The target is an acetyltransferase (GNAT) family protein from Pseudomonadaceae.

Target sequence: MTVVYRQAGLADLEVLTGFNAGLQRDQGSPQPLAEAALRQRLADWLSKGDYQAILAERDGRPVGYALYRLEDERIFLRHLYVVPGARRQGLGRAFYRHLQDEVWPAGWPVQLNVLAANSRGQAFWAAMGFETYCLTLRQAR

Starting nanobody, numbered sequentially along the chain: EVQLVESGGGLVQTGDSLRLSCAASGSNLRIDLMAWFRQAPGKQRELVARVLRLGYTQYADFAKVRFTISRDTAKQTVYLQMSSLRPEDTAVYYCAVYAGREKYWGQGTQVTVSS

Modelled complex:
Amino acid sequence: MTVVYRQAGLADLEVLTGFNAGLQRDQGSPQPLAEAALRQRLADWLSKGDYQAILAERDGRPVGYALYRLEDERIFLRHLYVVPGARRQGLGRAFYRHLQDEVWPAGWPVQLNVLAANSRGQAFWAAMGFETYCLTLRQAR
Amino acid sequence: EVQLVESGGGLVQTGDSLRLSCAASGSNLRIDLMAWFRQAPGKQRELVARVLRLGYTQYADFAKVRFTISRDTAKQTVYLQMSSLRPEDTAVYYCAVYAGREKYWGQGTQVTVSS
Repeated sequence: MTVVYRQAGLADLEVLTGFNAGLQRDQGSPQPLAEAALRQRLADWLSKGDYQAILAERDGRPVGYALYRLEDERIFLRHLYVVPGARRQGLGRAFYRHLQDEVWPAGWPVQLNVLAANSRGQAFWAAMGFETYCLTLRQAR
Repeated sequence: EVQLVESGGGLVQTGDSLRLSCAASGSNLRIDLMAWFRQAPGKQRELVARVLRLGYTQYADFAKVRFTISRDTAKQTVYLQMSSLRPEDTAVYYCAVYAGREKYWGQGTQVTVSS
């Protein structure tokens, strides 16, 4: 079945919050936010217009989302998430290709962050051709 | 090469609305992004809004409540609907387009908002 993509907004906030909670669980966030806090942060990002969200839909049902920001001739990709049931069909790769080929200006560099503990995410992005740009280090006190 | 023709600027009063247009013409380049920028006297040029090829939009903080960007793909034209204009919106407004990494600028249209 064909996947359809559309811009998401505040009307989609409940779906996006559920996906963000799923993403937070999958990447092993060391300081996870409660669902209410995730919802508020998404609402703030979308209402301020800093970030743009895209939903991936199959058979009229949301199956994933992306959250990105256009910077000065650069893309910052903050979130890319696909529900577990759709992952083995290559939807994550197809979603990123849609963003790269159809949504974003051709040739603009793309930057993202991956948690050090998120080995699956690191492997996924390495397979997509991403290389380490910088490392964020912290000292626990 | 892309040529840009801006129109719709002028002198208006505080609280008025104004609609800017910018028509792009040229060879068969895929225009990935159309944008409006503005430059007030003595200030740096700043982004107002962008619209991507598929109609997705992005706004600067000051613009997102009062301004609306839209794009007519058949005419290769981008619009900026400006509402509730204030004197601080006074600037030269520039159209810009990207075809991949190539950026093209319009000559600008003056918007002046009097109190």

All structures and binding changes are predictions from a computational model, not measurements.

## Round 1: positions 32 and 56

After changing binder aspartate 32 to threonine and tyrosine 56 to leucine, predicted affinity stands far below that of the starting design, which remains the current lead. In CDR1, Thr32 still rests on target Pro105 but lacks the aspartate's hydrogen bond to the Ala106 backbone. In CDR2, Leu56 meets target Gln52 and Tyr68 instead of Gln7, Ile54 and Val103. CDR3 also loses hydrogen bonds to target Gly107 and Trp108. Either replacement could be responsible.

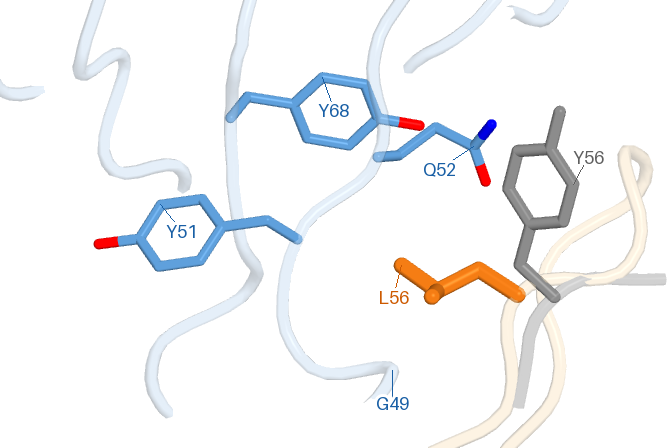
Tyrosine 56 (gray) to leucine (orange), with the old binder overlaid on the new pose and target Gly49, Tyr51, Gln52 and Tyr68 in blue. Here and below, any dashes link polar atoms that lie close in one sampled model; the text counts only contacts that most of the models share.

## Round 2: position 52

As long as it carries leucine 52 to arginine, the binder is expected to underperform the current lead by a wide margin. This CDR2 leucine lies against target Tyr68, Leu70, Val103 and Pro105. The variant cannot be placed reliably on the target, so its contacts are unknown, but a long, charged side chain probably suits this hydrophobic patch poorly.

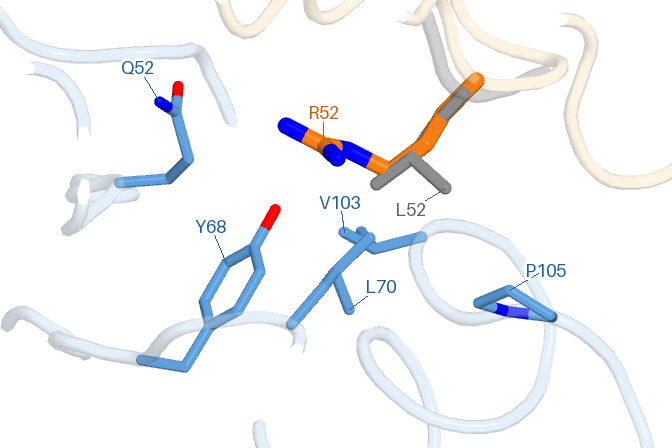
Leucine 52 to arginine, with target Tyr68, Leu70, Val103 and Pro105.

## Round 3: positions 54 and 101

With leucine 54 to lysine and arginine 101 to leucine, the binder's predicted affinity falls. Lys54 in CDR2 keeps contact with target Glu102 and adds a salt bridge to it. Leu101 in CDR3 touches target Gly107 and Trp108, but its nonpolar side chain cannot supply the arginine's hydrogen bond to the Gly107 backbone. That loss may outweigh an exposed salt bridge, although the effects cannot be separated.

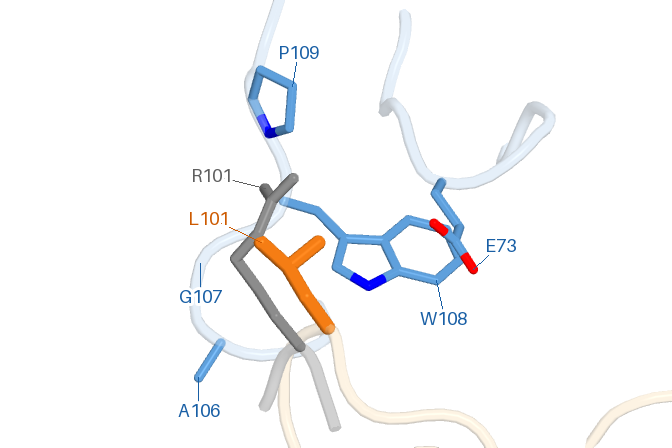
Arginine 101 to leucine, with target Ala106, Gly107 and Trp108.

## Round 4: position 100

The glycine 100 to arginine variant looks like an improvement in the model and becomes the current lead. The glycine's backbone hydrogen bond to target Trp108 disappears, and Arg100, in CDR3, finds no lasting partner. The binder shifts, however. Its Leu54 leaves target Glu102 and forms a backbone hydrogen bond to Gln7, while its Tyr56 trades target Gln7 and Ile54 for Tyr51 and the Gly49 backbone. The benefit may therefore come indirectly, from reseating CDR2.

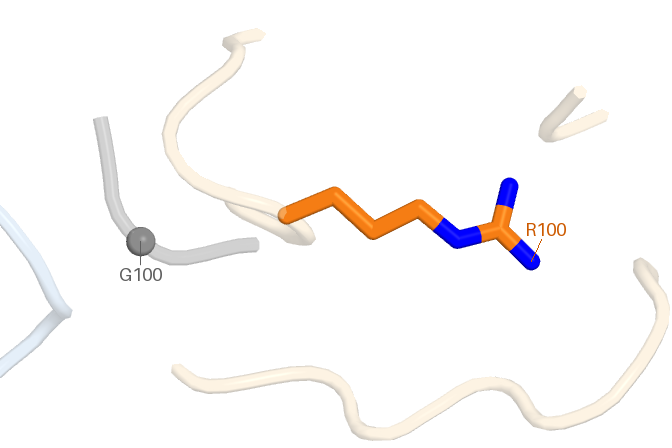
Glycine 100 to arginine, with the old binder overlaid on the new pose and no target residue near enough to draw.

## Round 5: position 56

Modelled binding with tyrosine 56 to leucine worsens sharply. Leucine still reaches target Gln52 and Tyr68, but it gives up the packing against Tyr51 and the hydrogen bond to the Gly49 backbone. The smaller, branched side chain probably cannot cover the surface that a flat aromatic ring spans.

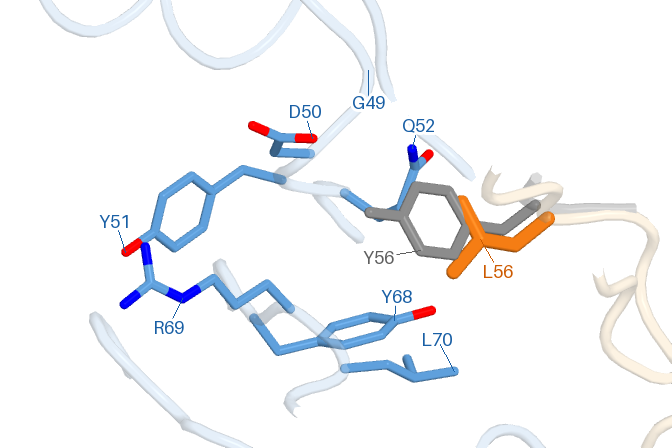
Tyrosine 56 to leucine, with target Gly49, Tyr51, Gln52 and Tyr68.

## Round 6: position 30

Changing arginine 30 to asparagine is predicted to destabilize the complex greatly. Arg30 in CDR1 donates a hydrogen bond to the backbone of target Asp101, whereas the shorter, neutral asparagine makes no persistent contact. Binder Arg53 also loses its hydrogen bond and salt bridge to target Glu102. Reach and positive charge both seem useful beside this acidic stretch of helix.

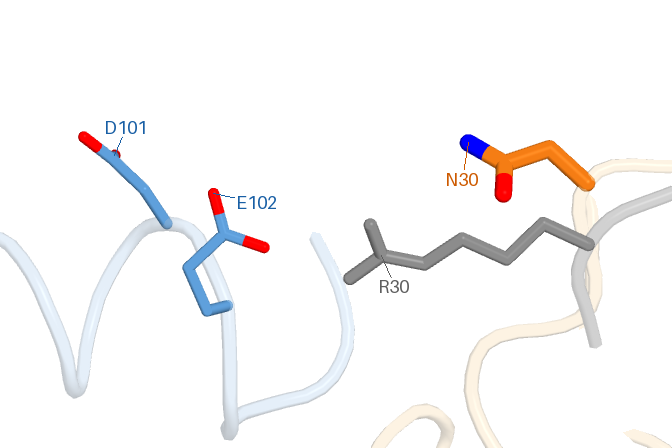
Arginine 30 to asparagine, with target Asp101 and Glu102.

## Round 7: positions 56 and 57

After changing tyrosine 56 to phenylalanine and threonine 57 to asparagine, computed affinity stands above that of the current lead, and both CDR2 replacements are carried forward. Phe56 loses the hydrogen bond to target Gly49 but preserves the packing against Tyr51, Gln52 and Tyr68, suggesting that the ring matters more than the hydroxyl. Residue 57 only grazes target Gly49 before and after. The contacts do not explain the gain, and neither replacement can be credited alone.

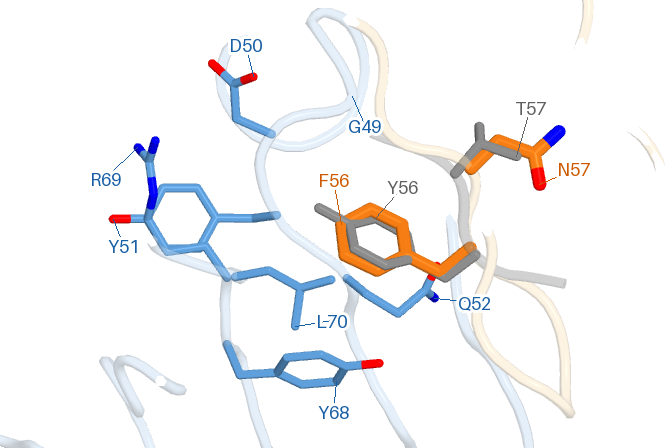
Tyrosine 56 to phenylalanine and threonine 57 to asparagine, with target Gly49, Tyr51, Gln52 and Tyr68.

## Round 8: position 33

A binder carrying leucine 33 to phenylalanine is expected to fall far short of the current lead. Either CDR1 side chain sits against target Pro105 and Trp108. With phenylalanine, however, binder Leu52 loses target Pro105, and binder Phe56 loses target Tyr51. The bulkier ring may keep its own contacts at the expense of the fit in CDR2.

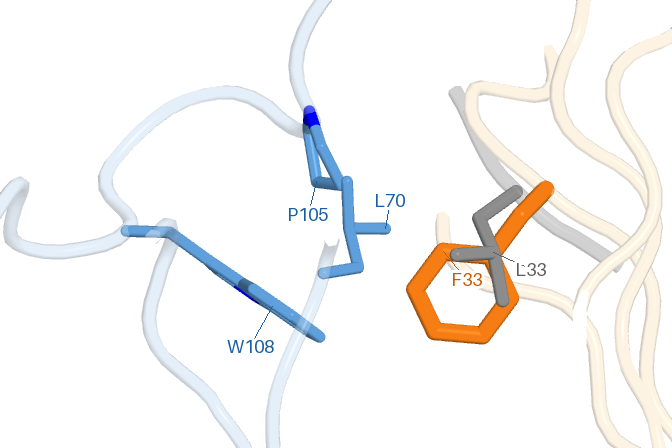
Leucine 33 to phenylalanine, with target Leu70, Pro105 and Trp108.

## Round 9: positions 33 and 53

With leucine 33 to isoleucine and arginine 53 to tyrosine, predicted affinity falls steeply. The model finds no dependable arrangement for this complex. In the current lead, Leu33 rests on target Pro105 and Trp108, while Arg53 in CDR2 engages both the backbone and the carboxylate of target Glu102. Tyrosine cannot form that salt bridge, a plausible cost, although the isoleucine may also contribute.

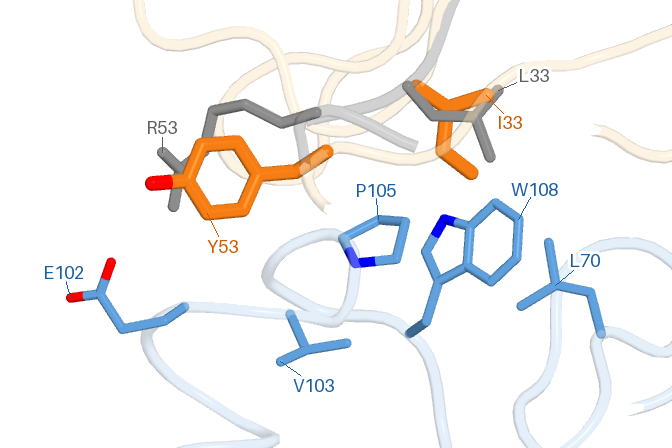
Leucine 33 to isoleucine and arginine 53 to tyrosine, overlaid on the earlier pose, with target Glu102, Pro105 and Trp108.

## Round 10: position 101

The arginine 101 to lysine variant looks about even with the current lead in the model and is not retained. Arg101 at this stage simply leans on target Ala106, and lysine touches both Ala106 and Gly107. These long, positively charged side chains appear interchangeable beside this target loop.

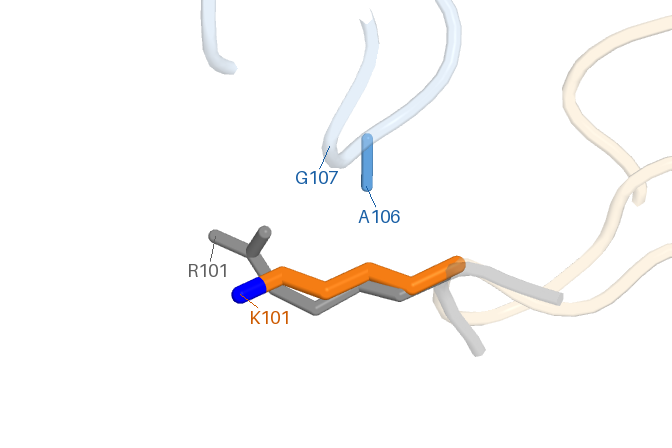
Arginine 101 to lysine, with target Ala106 and Gly107.

## Round 11: position 52

Predicted binding with leucine 52 to tyrosine worsens greatly. Leucine contacts target Tyr68, Leu70 and Pro105, whereas tyrosine keeps only Leu70. Binder Arg30 and Arg53 also lose their salt bridges to target Glu102. The large, rigid ring probably fits the patch poorly and disturbs the neighbouring charge pairs.

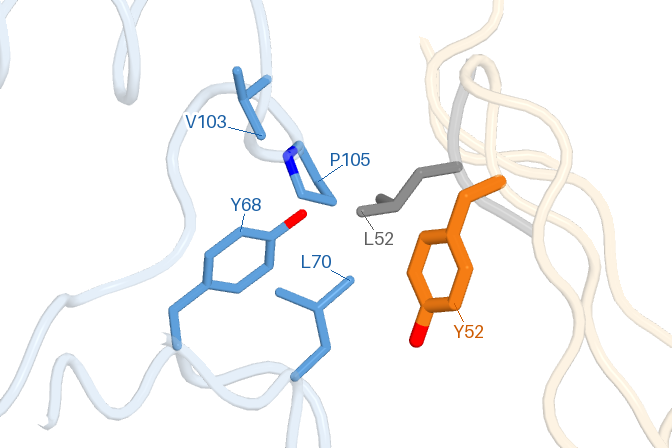
Leucine 52 to tyrosine, with target Tyr68, Leu70, Val103 and Pro105.

## Round 12: positions 52 and 101

Together, leucine 52 to isoleucine and arginine 101 to histidine destabilize the modelled complex. Ile52 keeps target Leu70 and Pro105 but exchanges Tyr68 for Val103, while His101 stays against target Ala106. Binder Tyr98 also loses its hold on target Glu73. Altered branching at position 52 may be the cause, but the largely neutral histidine cannot be excluded.

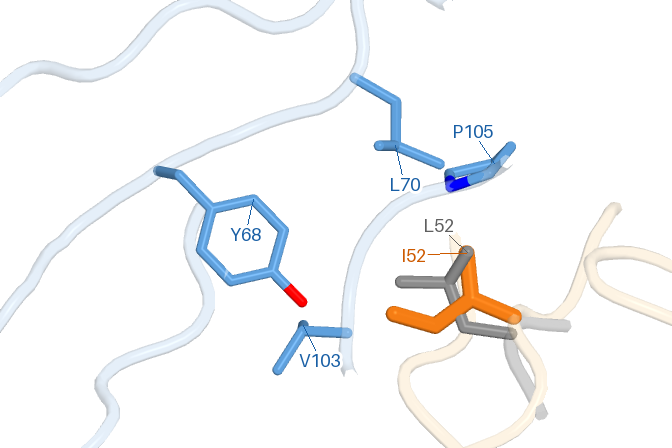
Leucine 52 to isoleucine, with target Tyr68, Leu70, Val103 and Pro105.

## Round 13: position 52

After changing leucine 52 to alanine, predicted affinity stands far below that of the current lead. Alanine maintains none of the leucine's contacts with target Tyr68, Leu70 and Pro105, and binder Leu54 loses its hydrogen bond to target Gln7. A methyl group appears too small to fill the site. Taken with the arginine, tyrosine and isoleucine variants, this suggests that size and shape matter alongside hydrophobicity.

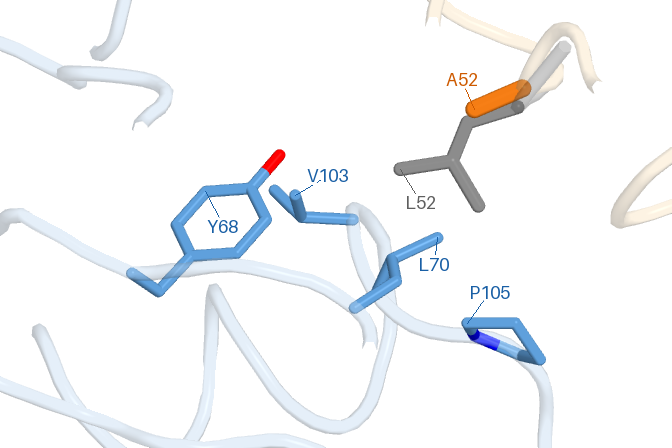
Leucine 52 to alanine, with target Tyr68, Leu70, Val103 and Pro105.

## Round 14: position 33

With leucine 33 to isoleucine as its only new replacement, the binder is expected to underperform the current lead. Ile33 still meets target Pro105 and Trp108, but binder Leu52 parts from target Pro105, and binder Arg30 loses its salt bridge to target Glu102. Branching closer to the backbone may unsettle these neighbours. The decline is milder than in round 9, implying that replacing Arg53 adds to the cost there.

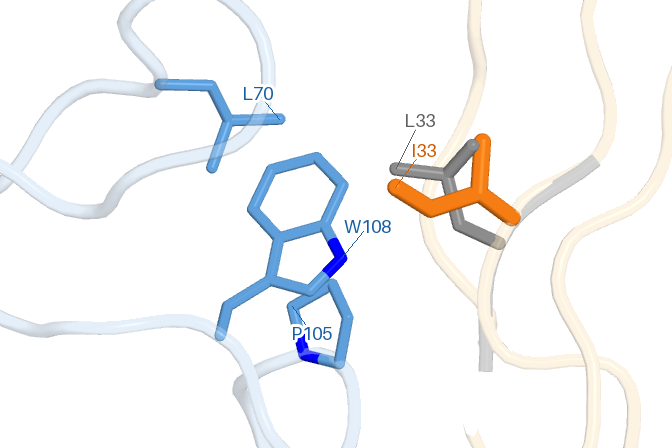
Leucine 33 to isoleucine, with target Leu70, Pro105 and Trp108.

## Round 15: position 98

With tyrosine 98 to histidine, computed affinity stays about where it is, and the current lead is kept. Tyr98 in CDR3 lies against target Glu73 and Trp108 and hydrogen-bonds to Glu73. Histidine preserves the packing and bonds to target Trp108 instead, apparently an even exchange.

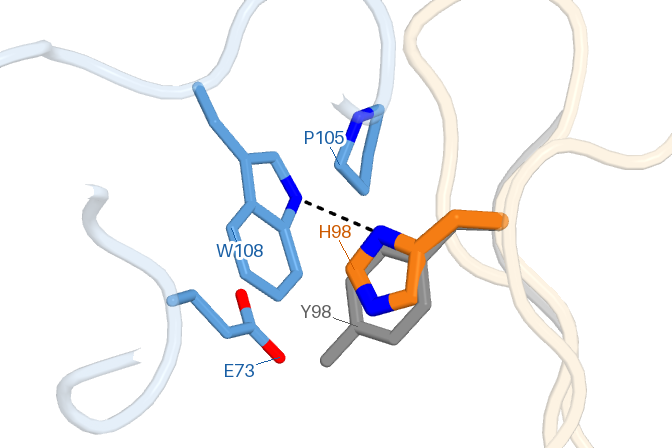
Tyrosine 98 to histidine, with target Glu73, Pro105 and Trp108.

## Round 16: position 98

The tyrosine 98 to methionine variant looks neutral in the model and is not carried forward. Methionine keeps the contact with target Trp108 but neither touches nor bonds to Glu73. Tyrosine, histidine and methionine all cover the target tryptophan, so that packing may be the main contribution of this position.

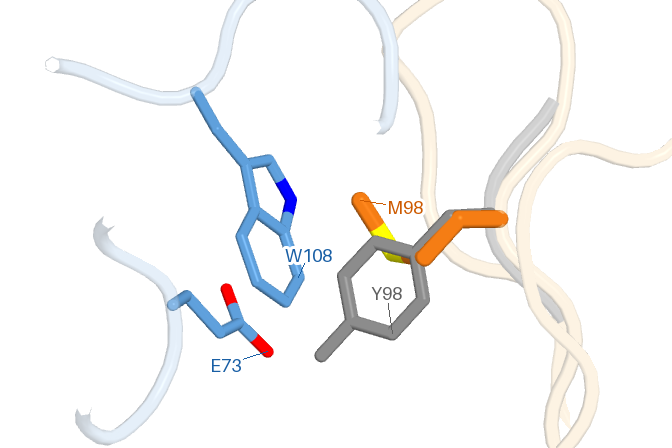
Tyrosine 98 to methionine, with target Glu73 and Trp108.

## Round 17: position 54

Predicted binding with leucine 54 to isoleucine holds, leaving the current lead in place. The hydrogen bond to target Gln7 comes from the binder backbone and survives the replacement. Isoleucine adds packing against target Gln7 and Val103, without evident benefit.

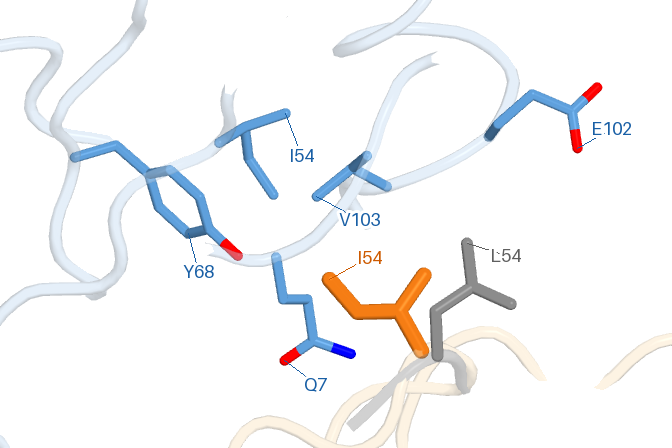
Leucine 54 to isoleucine, with target Gln7, Glu102 and Val103.

## Final design

The best design combines glycine 100 to arginine, tyrosine 56 to phenylalanine and threonine 57 to asparagine. It is predicted to bind far better than the starting nanobody, and its interface is modelled with confidence.

Final sequence: EVQLVESGGGLVQTGDSLRLSCAASGSNLRIDLMAWFRQAPGKQRELVARVLRLGFNQYADFAKVRFTISRDTAKQTVYLQMSSLRPEDTAVYYCAVYARREKYWGQGTQVTVSS

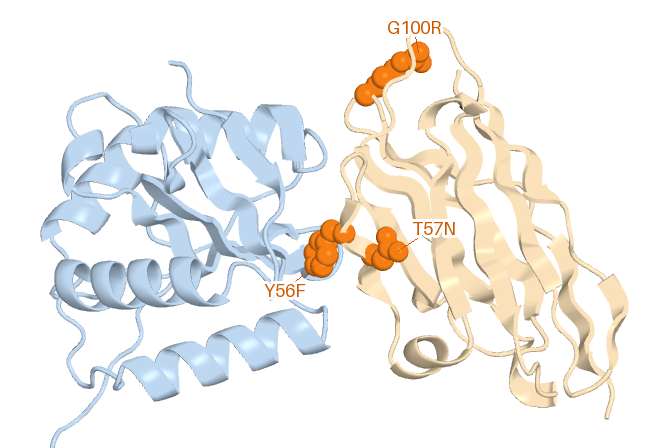
The final complex, with the target in pale blue, the binder in pale orange and the replaced side chains as orange spheres.

## What the target wants from a binder

The predictions favor a closely fitted hydrophobic centre built from CDR1 and CDR2. Binder Leu52 covers target Tyr68, Leu70 and Pro105, and binder Leu33 covers target Pro105 and Trp108. Every variant that replaces either leucine fares worse. Position 56 favors an aromatic ring against target Tyr51, Gln52 and Tyr68, and the hydroxyl appears dispensable, at least alongside binder Asn57.

Beside this centre, the predictions favor long, positive side chains at binder positions 30 and 53, facing target Asp101 and Glu102. Arginine is also preferred to glycine at position 100, apparently through its effect on the pose. Other binder positions are more tolerant: 54 accepts isoleucine, 101 accepts lysine, and 98 accepts histidine or methionine, each still touching target Trp108.

The changes to avoid are a charged, bulky or very small residue at 52, added bulk or altered branching at 33, loss of the ring at 56, and neutral replacements for the arginines facing the target's acidic helix.